The target was an Hpt domain-containing protein from Acidobacteriota.

Target sequence: MGTPQQAMAEALDRLWKQHHPQIVERVSQIESATRALQANELSKDQQGQANAAAHKLAGVLGTFGLTKGTVLAREAELLYAGDAEPDPGSVPRLHEIASELKVLVSSRK

Starting nanobody, numbered sequentially along the chain: QVQLVESGGGLVQAGGSLRLSCAASGFASEIIIYAWYRQAPGKEREWVAAIWPSNGLTKYADSVKGRFTISRDNAKNTVYLQMNSLKPEDTAVYYCYVLTYGDYWGQGTQVTVSA

Folding the sequences together gives this model.
Amino acid sequence: MGTPQQAMAEALDRLWKQHHPQIVERVSQIESATRALQANELSKDQQGQANAAAHKLAGVLGTFGLTKGTVLAREAELLYAGDAEPDPGSVPRLHEIASELKVLVSSRK
Amino acid sequence: QVQLVESGGGLVQAGGSLRLSCAASGFASEIIIYAWYRQAPGKEREWVAAIWPSNGLTKYADSVKGRFTISRDNAKNTVYLQMNSLKPEDTAVYYCYVLTYGDYWGQGTQVTVSA
């Protein structure tokens, strides 16, 4: 058993691997909602699902100390918040967010 | 040292108005979003309103749309929530929220709307 800091890091790594499929799915939900928004095909249900996915993603990424990911997920959460469809001008930013989240999630050691 | 200082809460009768303020200081990075959240007793914290300083985009929760207005003073790094036509259901602790490199929460200000 290593130092307390090493033991904490190992525990977080085990939790990351356990949660990773769900984390990937939540990024995918944001991405899919953004493609639907771009195509003018975003349903209210899909918007609500993207908002919830972004909310949960921000929380989980914060647990793992991925501050940039938390910030990106929070912005996506707020862009999909409420019952009004996101402004179409937000599509490029939402694609950028999803792309950055995919990189961040795939490259965590 | 990052600080968020809320003010303007209090007791008001239904139908009345309050204006909440949040002064933000100590941020080195540009602020991406100012927002207000609220938490009623026994409930989860919920989003109320947001403003993007970069382009002026505003968004509101359905429950407050048309009654609340979020705004900011560009010169003061201060965000406001004008709350009109208040209902007892609006009773909550209201939290200022800033998204930048990281996210930051104020300590909250109590709003109580009596019938």

All structures here were predicted, and every effect on binding was judged from the modelled interface rather than measured.

The first variant, I33H, was strongly disfavored by the calculation. Ile33, in the binder's CDR1, had rested against Glu75 and Leu78 of a target helix. With histidine there, the complex could not be modelled reliably. A polar, flat ring was probably a poor substitute for a branched hydrocarbon beside the target's leucine.

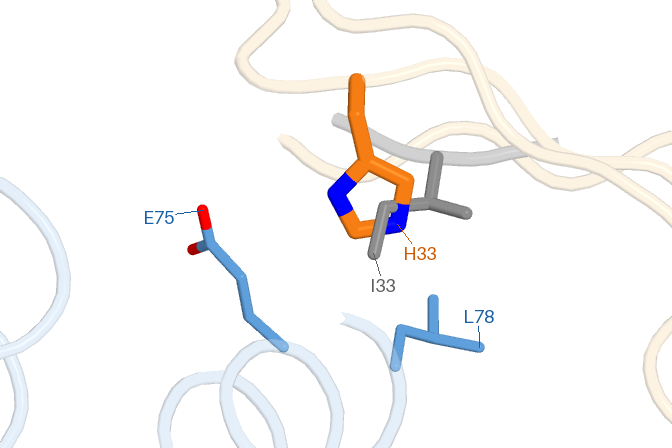
The I33H change beside target Glu75 and Leu78, with the old side chain in gray, the new one in orange and target residues in blue. These views use one predicted model apiece and draw its polar contacts as dashes; a bond that most other predictions lack is treated as absent in the text.

With L99F, in CDR3, computed binding went down sharply. The binder's Leu99 had lain against target Val71, Arg74 and Glu75, and the variant had no dependable placement on the target. Both side chains are hydrophobic, so the likelier difficulty was the size and rigidity of the phenyl ring.

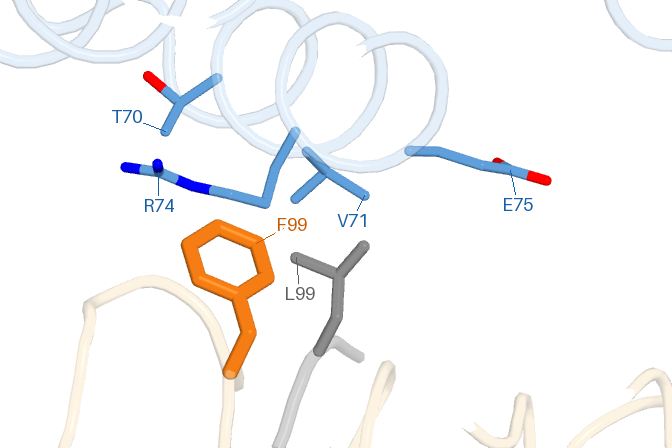
The L99F change with target Thr70, Val71, Arg74 and Glu75.

W52I, in CDR2, was far inferior by the score. The binder's Trp52 had covered target Leu78 and Leu79, whereas the isoleucine variant yielded no trustworthy complex. A broad indole can shield neighboring leucines from water, and a much smaller side chain presumably could not span them.

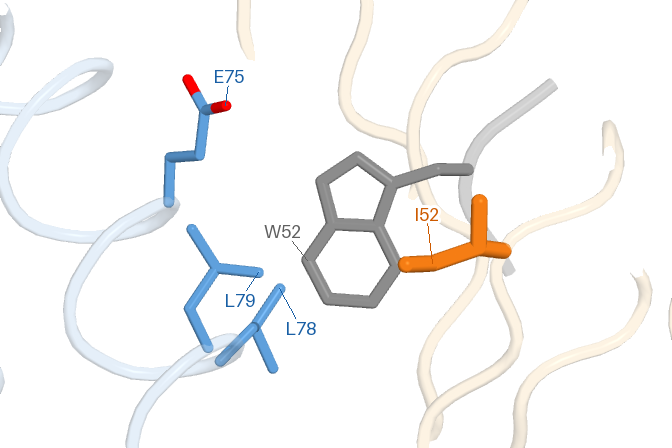
The W52I change with target Glu75, Leu78 and Leu79.

The CDR3 change D103L left computed binding about level. The binder's Asp103 had only grazed target Thr70 and Arg74, while leucine settled against Arg74. Elsewhere, binder Trp52 gained a hydrogen bond to target Glu75, and binder Lys59 lost its packing against Ala81. Closer contact may have been offset by giving up a negative charge near the arginine. The starting sequence remained the working design.

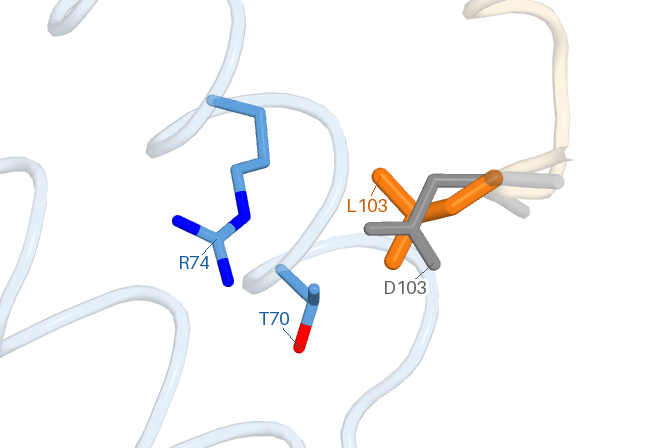
The D103L change with target Thr70 and Arg74.

The calculation disfavored Y97R, at the base of CDR3. The binder's Tyr97 had made only slight contact with target Arg74 and Leu78, yet its replacement left the binding mode uncertain. A positive charge so near Arg74 could have been repulsive, or the tyrosine may have helped support its own loop.

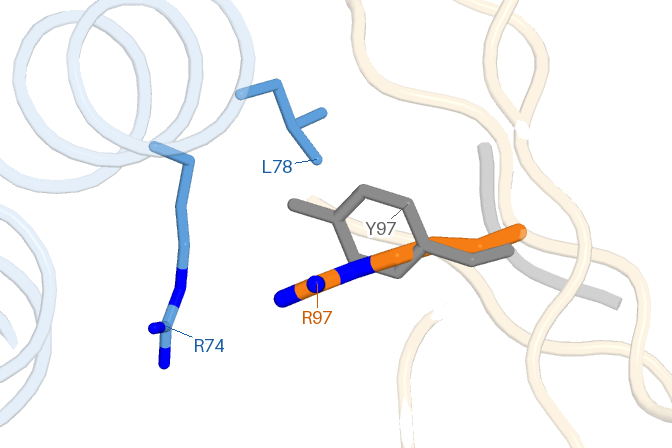
The Y97R change with target Arg74 and Leu78.

Computed binding went down with Y101I, also in CDR3. The binder's Tyr101 had brushed target Thr67 and Val71, and isoleucine kept only the faint contact with Val71. It made no new packing, but so small a difference in contacts did not explain the decline.

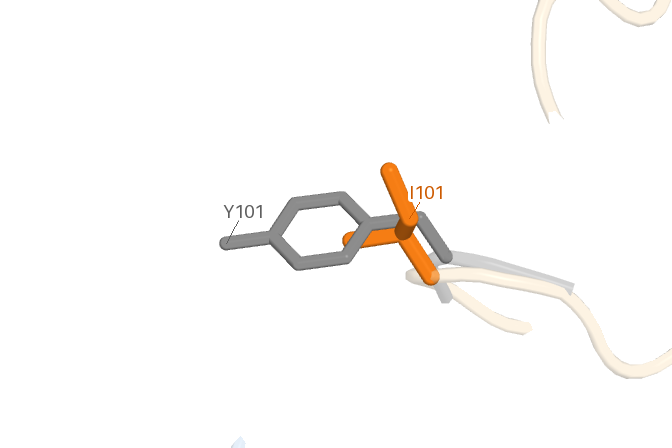
The Y101I change, with the earlier binder laid onto the new pose and no target residue near enough to be drawn.

Y101W, at the same position, was heavily disfavored. Tyrosine's light contact with target Thr67 and Val71 gave way to a complex too uncertain to interpret. Enlarging a ring can help when there is hydrophobic surface for it to cover, but this edge of the interface apparently offered little of use.

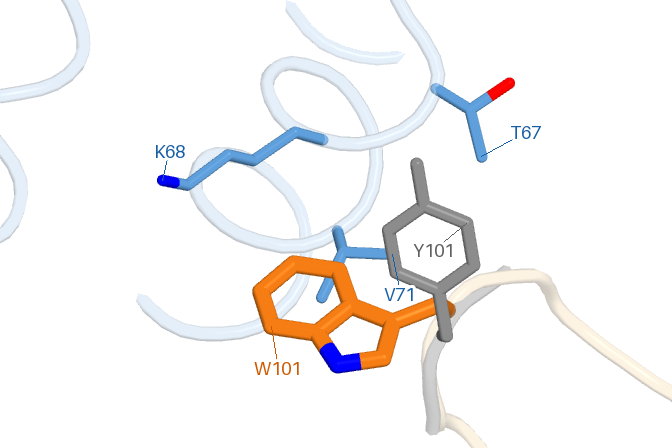
The Y101W change with target Thr67, Lys68 and Val71.

Y101L was likewise much inferior by the score, and no reliable arrangement replaced the tyrosine's glancing approach to target Thr67 and Val71. Together with the isoleucine and tryptophan variants, it suggested that a more hydrophobic side chain, whether aliphatic or aromatic, did not suit binder position 101.

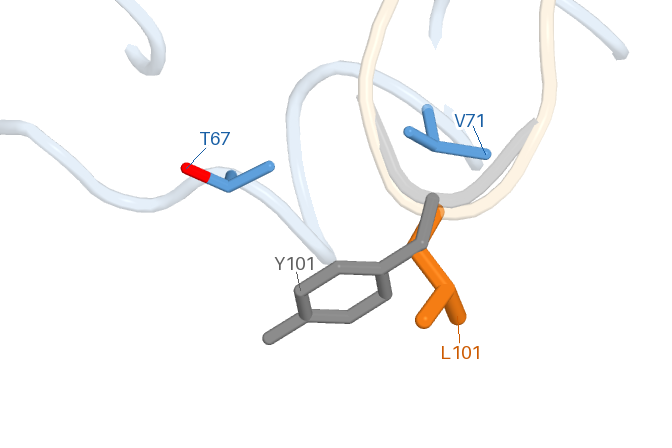
The L57Y change is preceded here by Y101L, laid onto the earlier design's pose, with target Thr67 and Val71.

The CDR2 change L57Y was favored by the calculation. The binder's Leu57 had scarcely reached target Leu79 and Ser90, whereas tyrosine formed a hydrogen bond to the backbone of Glu85, in a target loop. Nearby, binder Lys59 shifted its packing from target Ala81 to Ala84. Tyrosine's greater length and polar tip probably let it engage backbone groups that leucine could not. This variant became the working design.

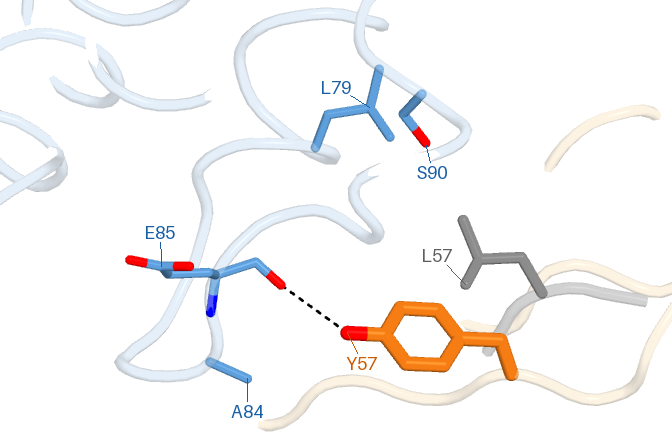
The L57Y change with target Leu79, Ala84, Glu85 and Ser90.

L99F was tried again, now alongside Tyr57, and once more sent computed binding steeply down. Binder Leu99 had still been seated against target Val71, Arg74 and Glu75, and phenylalanine again left the complex unresolved. The same result in both backgrounds strengthened the inference that this site had little tolerance for a ring.

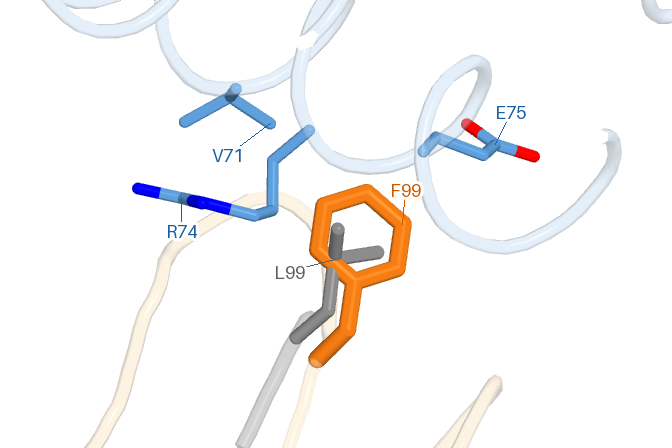
The L99F change in the Tyr57 background, with target Val71, Arg74 and Glu75.

K59F, in CDR2, proved far inferior by the score. The binder's Lys59 had hydrogen-bonded to the backbone of target Leu79, Ala81 and Ala84 while lying against Ala84. No credible complex emerged with phenylalanine. Where a helix ends and turns into a loop, exposed carbonyl oxygens can accept hydrogen bonds from a lysine's ammonium group, and a phenyl ring has no equivalent to offer.

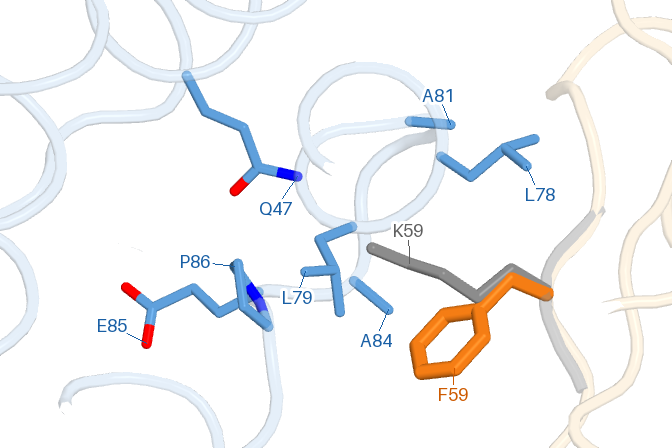
The K59F change, laid onto the earlier design's pose, with target residues including Leu79, Ala81 and Ala84.

A large fall in computed binding followed I33P. In the working design, binder Ile33 leaned on target Leu78, but the proline variant could not be placed with confidence. Proline has less reach, constrains the backbone and lacks an amide hydrogen, so it may have disturbed CDR1 as well as the contact. Like histidine, it appeared unable to reproduce the isoleucine's fit.

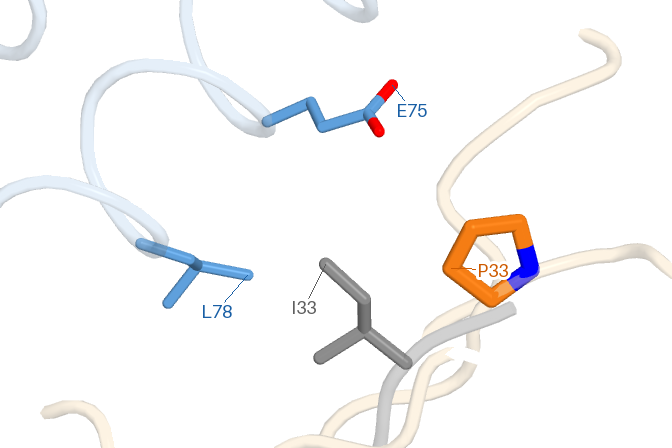
The I33P change with target Glu75 and Leu78.

The calculation strongly disfavored K59I. The binder lysine's hydrogen bonds to the backbone of target Leu79, Ala81 and Ala84 were impossible for isoleucine, and the modelled complex became unreliable. A branched hydrocarbon served no better than a ring, which pointed to the importance of the lysine's charged tip.

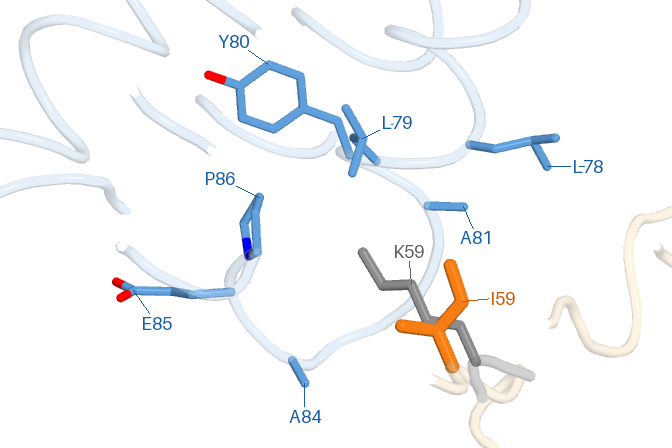
The K59I change with target residues including Leu79, Ala81 and Ala84.

With D103E, computed binding went up sharply. In the working design, binder Asp103 had sat against target Val71. Glutamate instead lay along Arg74 and formed a salt bridge with it, its extra methylene apparently bringing the same charge within reach. Leucine had also packed against Arg74 without benefit, so the charge pairing was the more plausible source of the gain.

The rest of the interface adjusted too. Binder Ile33, Tyr57 and Lys59 gained packing against target Glu75, Asp87 and Ala81, respectively, while binder Trp47, Lys59 and Tyr97 lost packing against Gly82, Ala84 and Arg74. The working design now carried both L57Y and D103E.

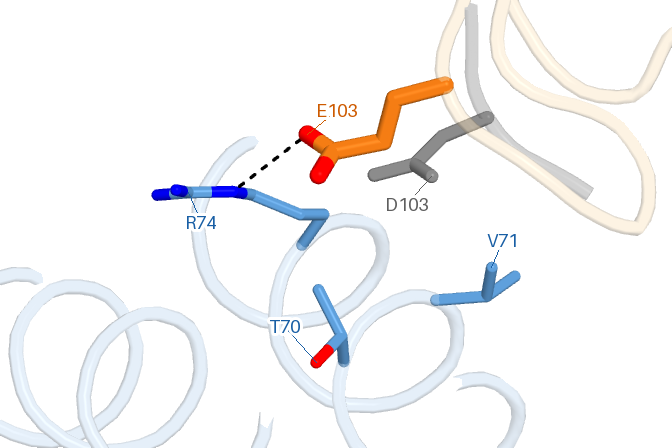
The D103E change with target Thr70, Val71 and Arg74.

K59Y was greatly inferior by the score. Binder Lys59 had retained its hydrogen bonds to the backbone of target Leu79, Ala81 and Ala84, and now packed against Leu79 and Ala81. The tyrosine variant gave no dependable structure of the complex. Although its hydroxyl can donate a hydrogen bond, a neutral group on a rigid ring seemed unable to replace a flexible, charged side chain among clustered carbonyls.

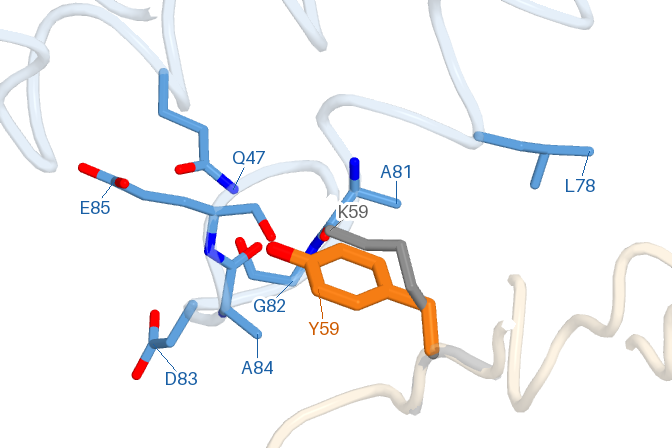
The K59Y change, laid onto the earlier design's pose, with target residues including Leu78, Ala81 and Ala84.

I32L, in CDR1, made little difference to the calculation. The binder's Ile32 had rested on target Glu75, and leucine only skimmed it. Loosening this contact at no evident cost suggested that it contributed little. The working design kept Ile32.

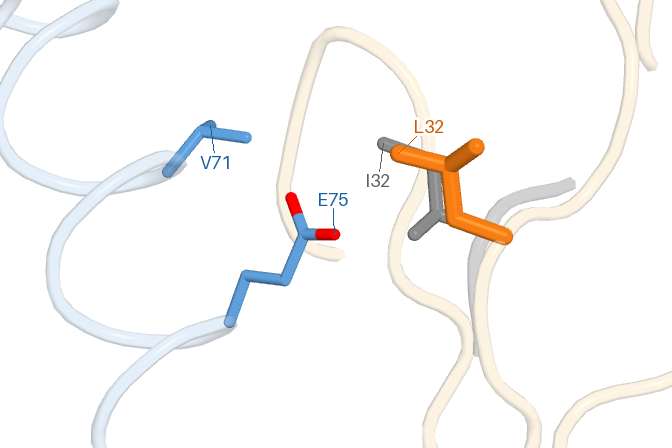
The I32L change with target Val71 and Glu75.

Computed binding went down markedly with W52M. Binder Trp52 had continued to cover target Leu78 and Leu79, and with methionine the binder's position became uncertain. Methionine is long and adaptable, but like isoleucine it lacks the indole's flat area and its hydrogen-bond donor, either of which might have mattered.

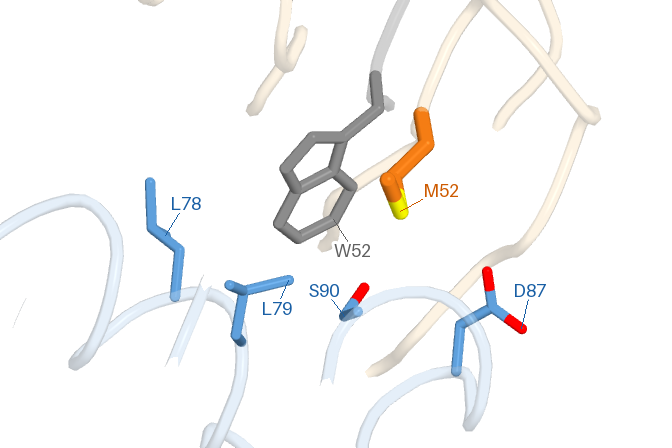
The W52M change with target Leu78, Leu79, Asp87 and Ser90.

Y101D was superior by the score. Aspartate at this CDR3 position only brushed target Thr67 and Val71, just as tyrosine had, and binder Tyr57 lost its hydrogen bond to the backbone of target Glu85. The contacts therefore did not account for the gain. A small, charged residue may simply have suited a position that remained largely in water, which would also fit the poorer results with hydrophobic replacements. The change was kept.

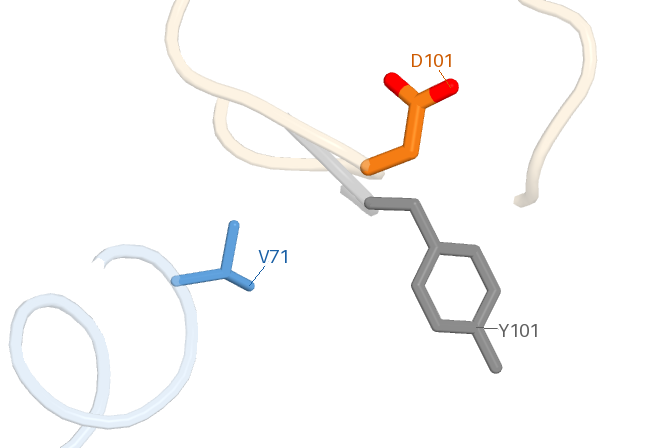
The Y101D change with target Val71.

The best design overall combined L57Y, D103E and Y101D. It was far superior to the starting nanobody by the score, and its interface was predicted with confidence.

Final sequence: QVQLVESGGGLVQAGGSLRLSCAASGFASEIIIYAWYRQAPGKEREWVAAIWPSNGYTKYADSVKGRFTISRDNAKNTVYLQMNSLKPEDTAVYYCYVLTDGEYWGQGTQVTVSA

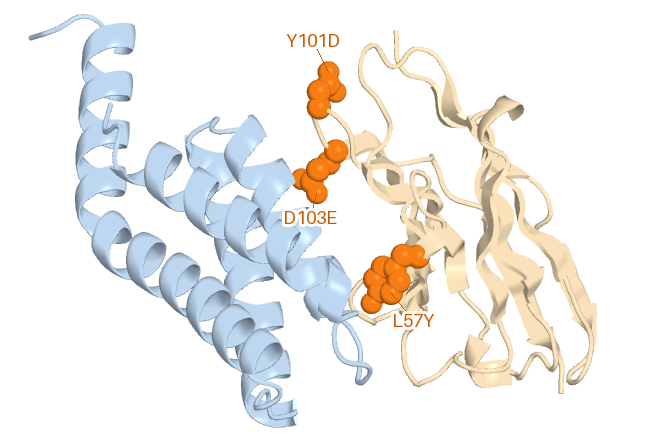
The whole final complex, with the target in pale blue, the binder in pale orange and the side chains that differ from the start as orange spheres.

The predictions favored a binder that covered the target's helical surface from Val71 to Leu79 with closely fitted side chains. Binder Leu99 lay against Val71, Arg74 and Glu75, and Ile33 against Glu75 and Leu78. The broad ring of binder Trp52 covered Leu78 and Leu79 and, in the final model, hydrogen-bonded to Glu75. Framework Trp47 added packing against target Leu78 and Ala81, though it was never varied.

Around that core, the predictions favored polar groups with sufficient reach. These were binder Lys59 for the backbone of target Leu79, Ala81 and Ala84, Glu103 for a salt bridge to Arg74, and Tyr57 for the loop, where it finally hydrogen-bonded to the backbone of Asp87 and packed against Leu79 and Asp87. At the rim, aspartate was preferred at binder position 101, while position 32 accepted isoleucine or leucine. Binder Asp62 remained close to the like-charged target Asp83, a possible liability that went untested.

By these calculations, the binder changes to avoid were histidine or proline at 33, smaller nonaromatic side chains at 52, uncharged replacements for Lys59, arginine at 97, phenylalanine at 99 and more hydrophobic residues at 101.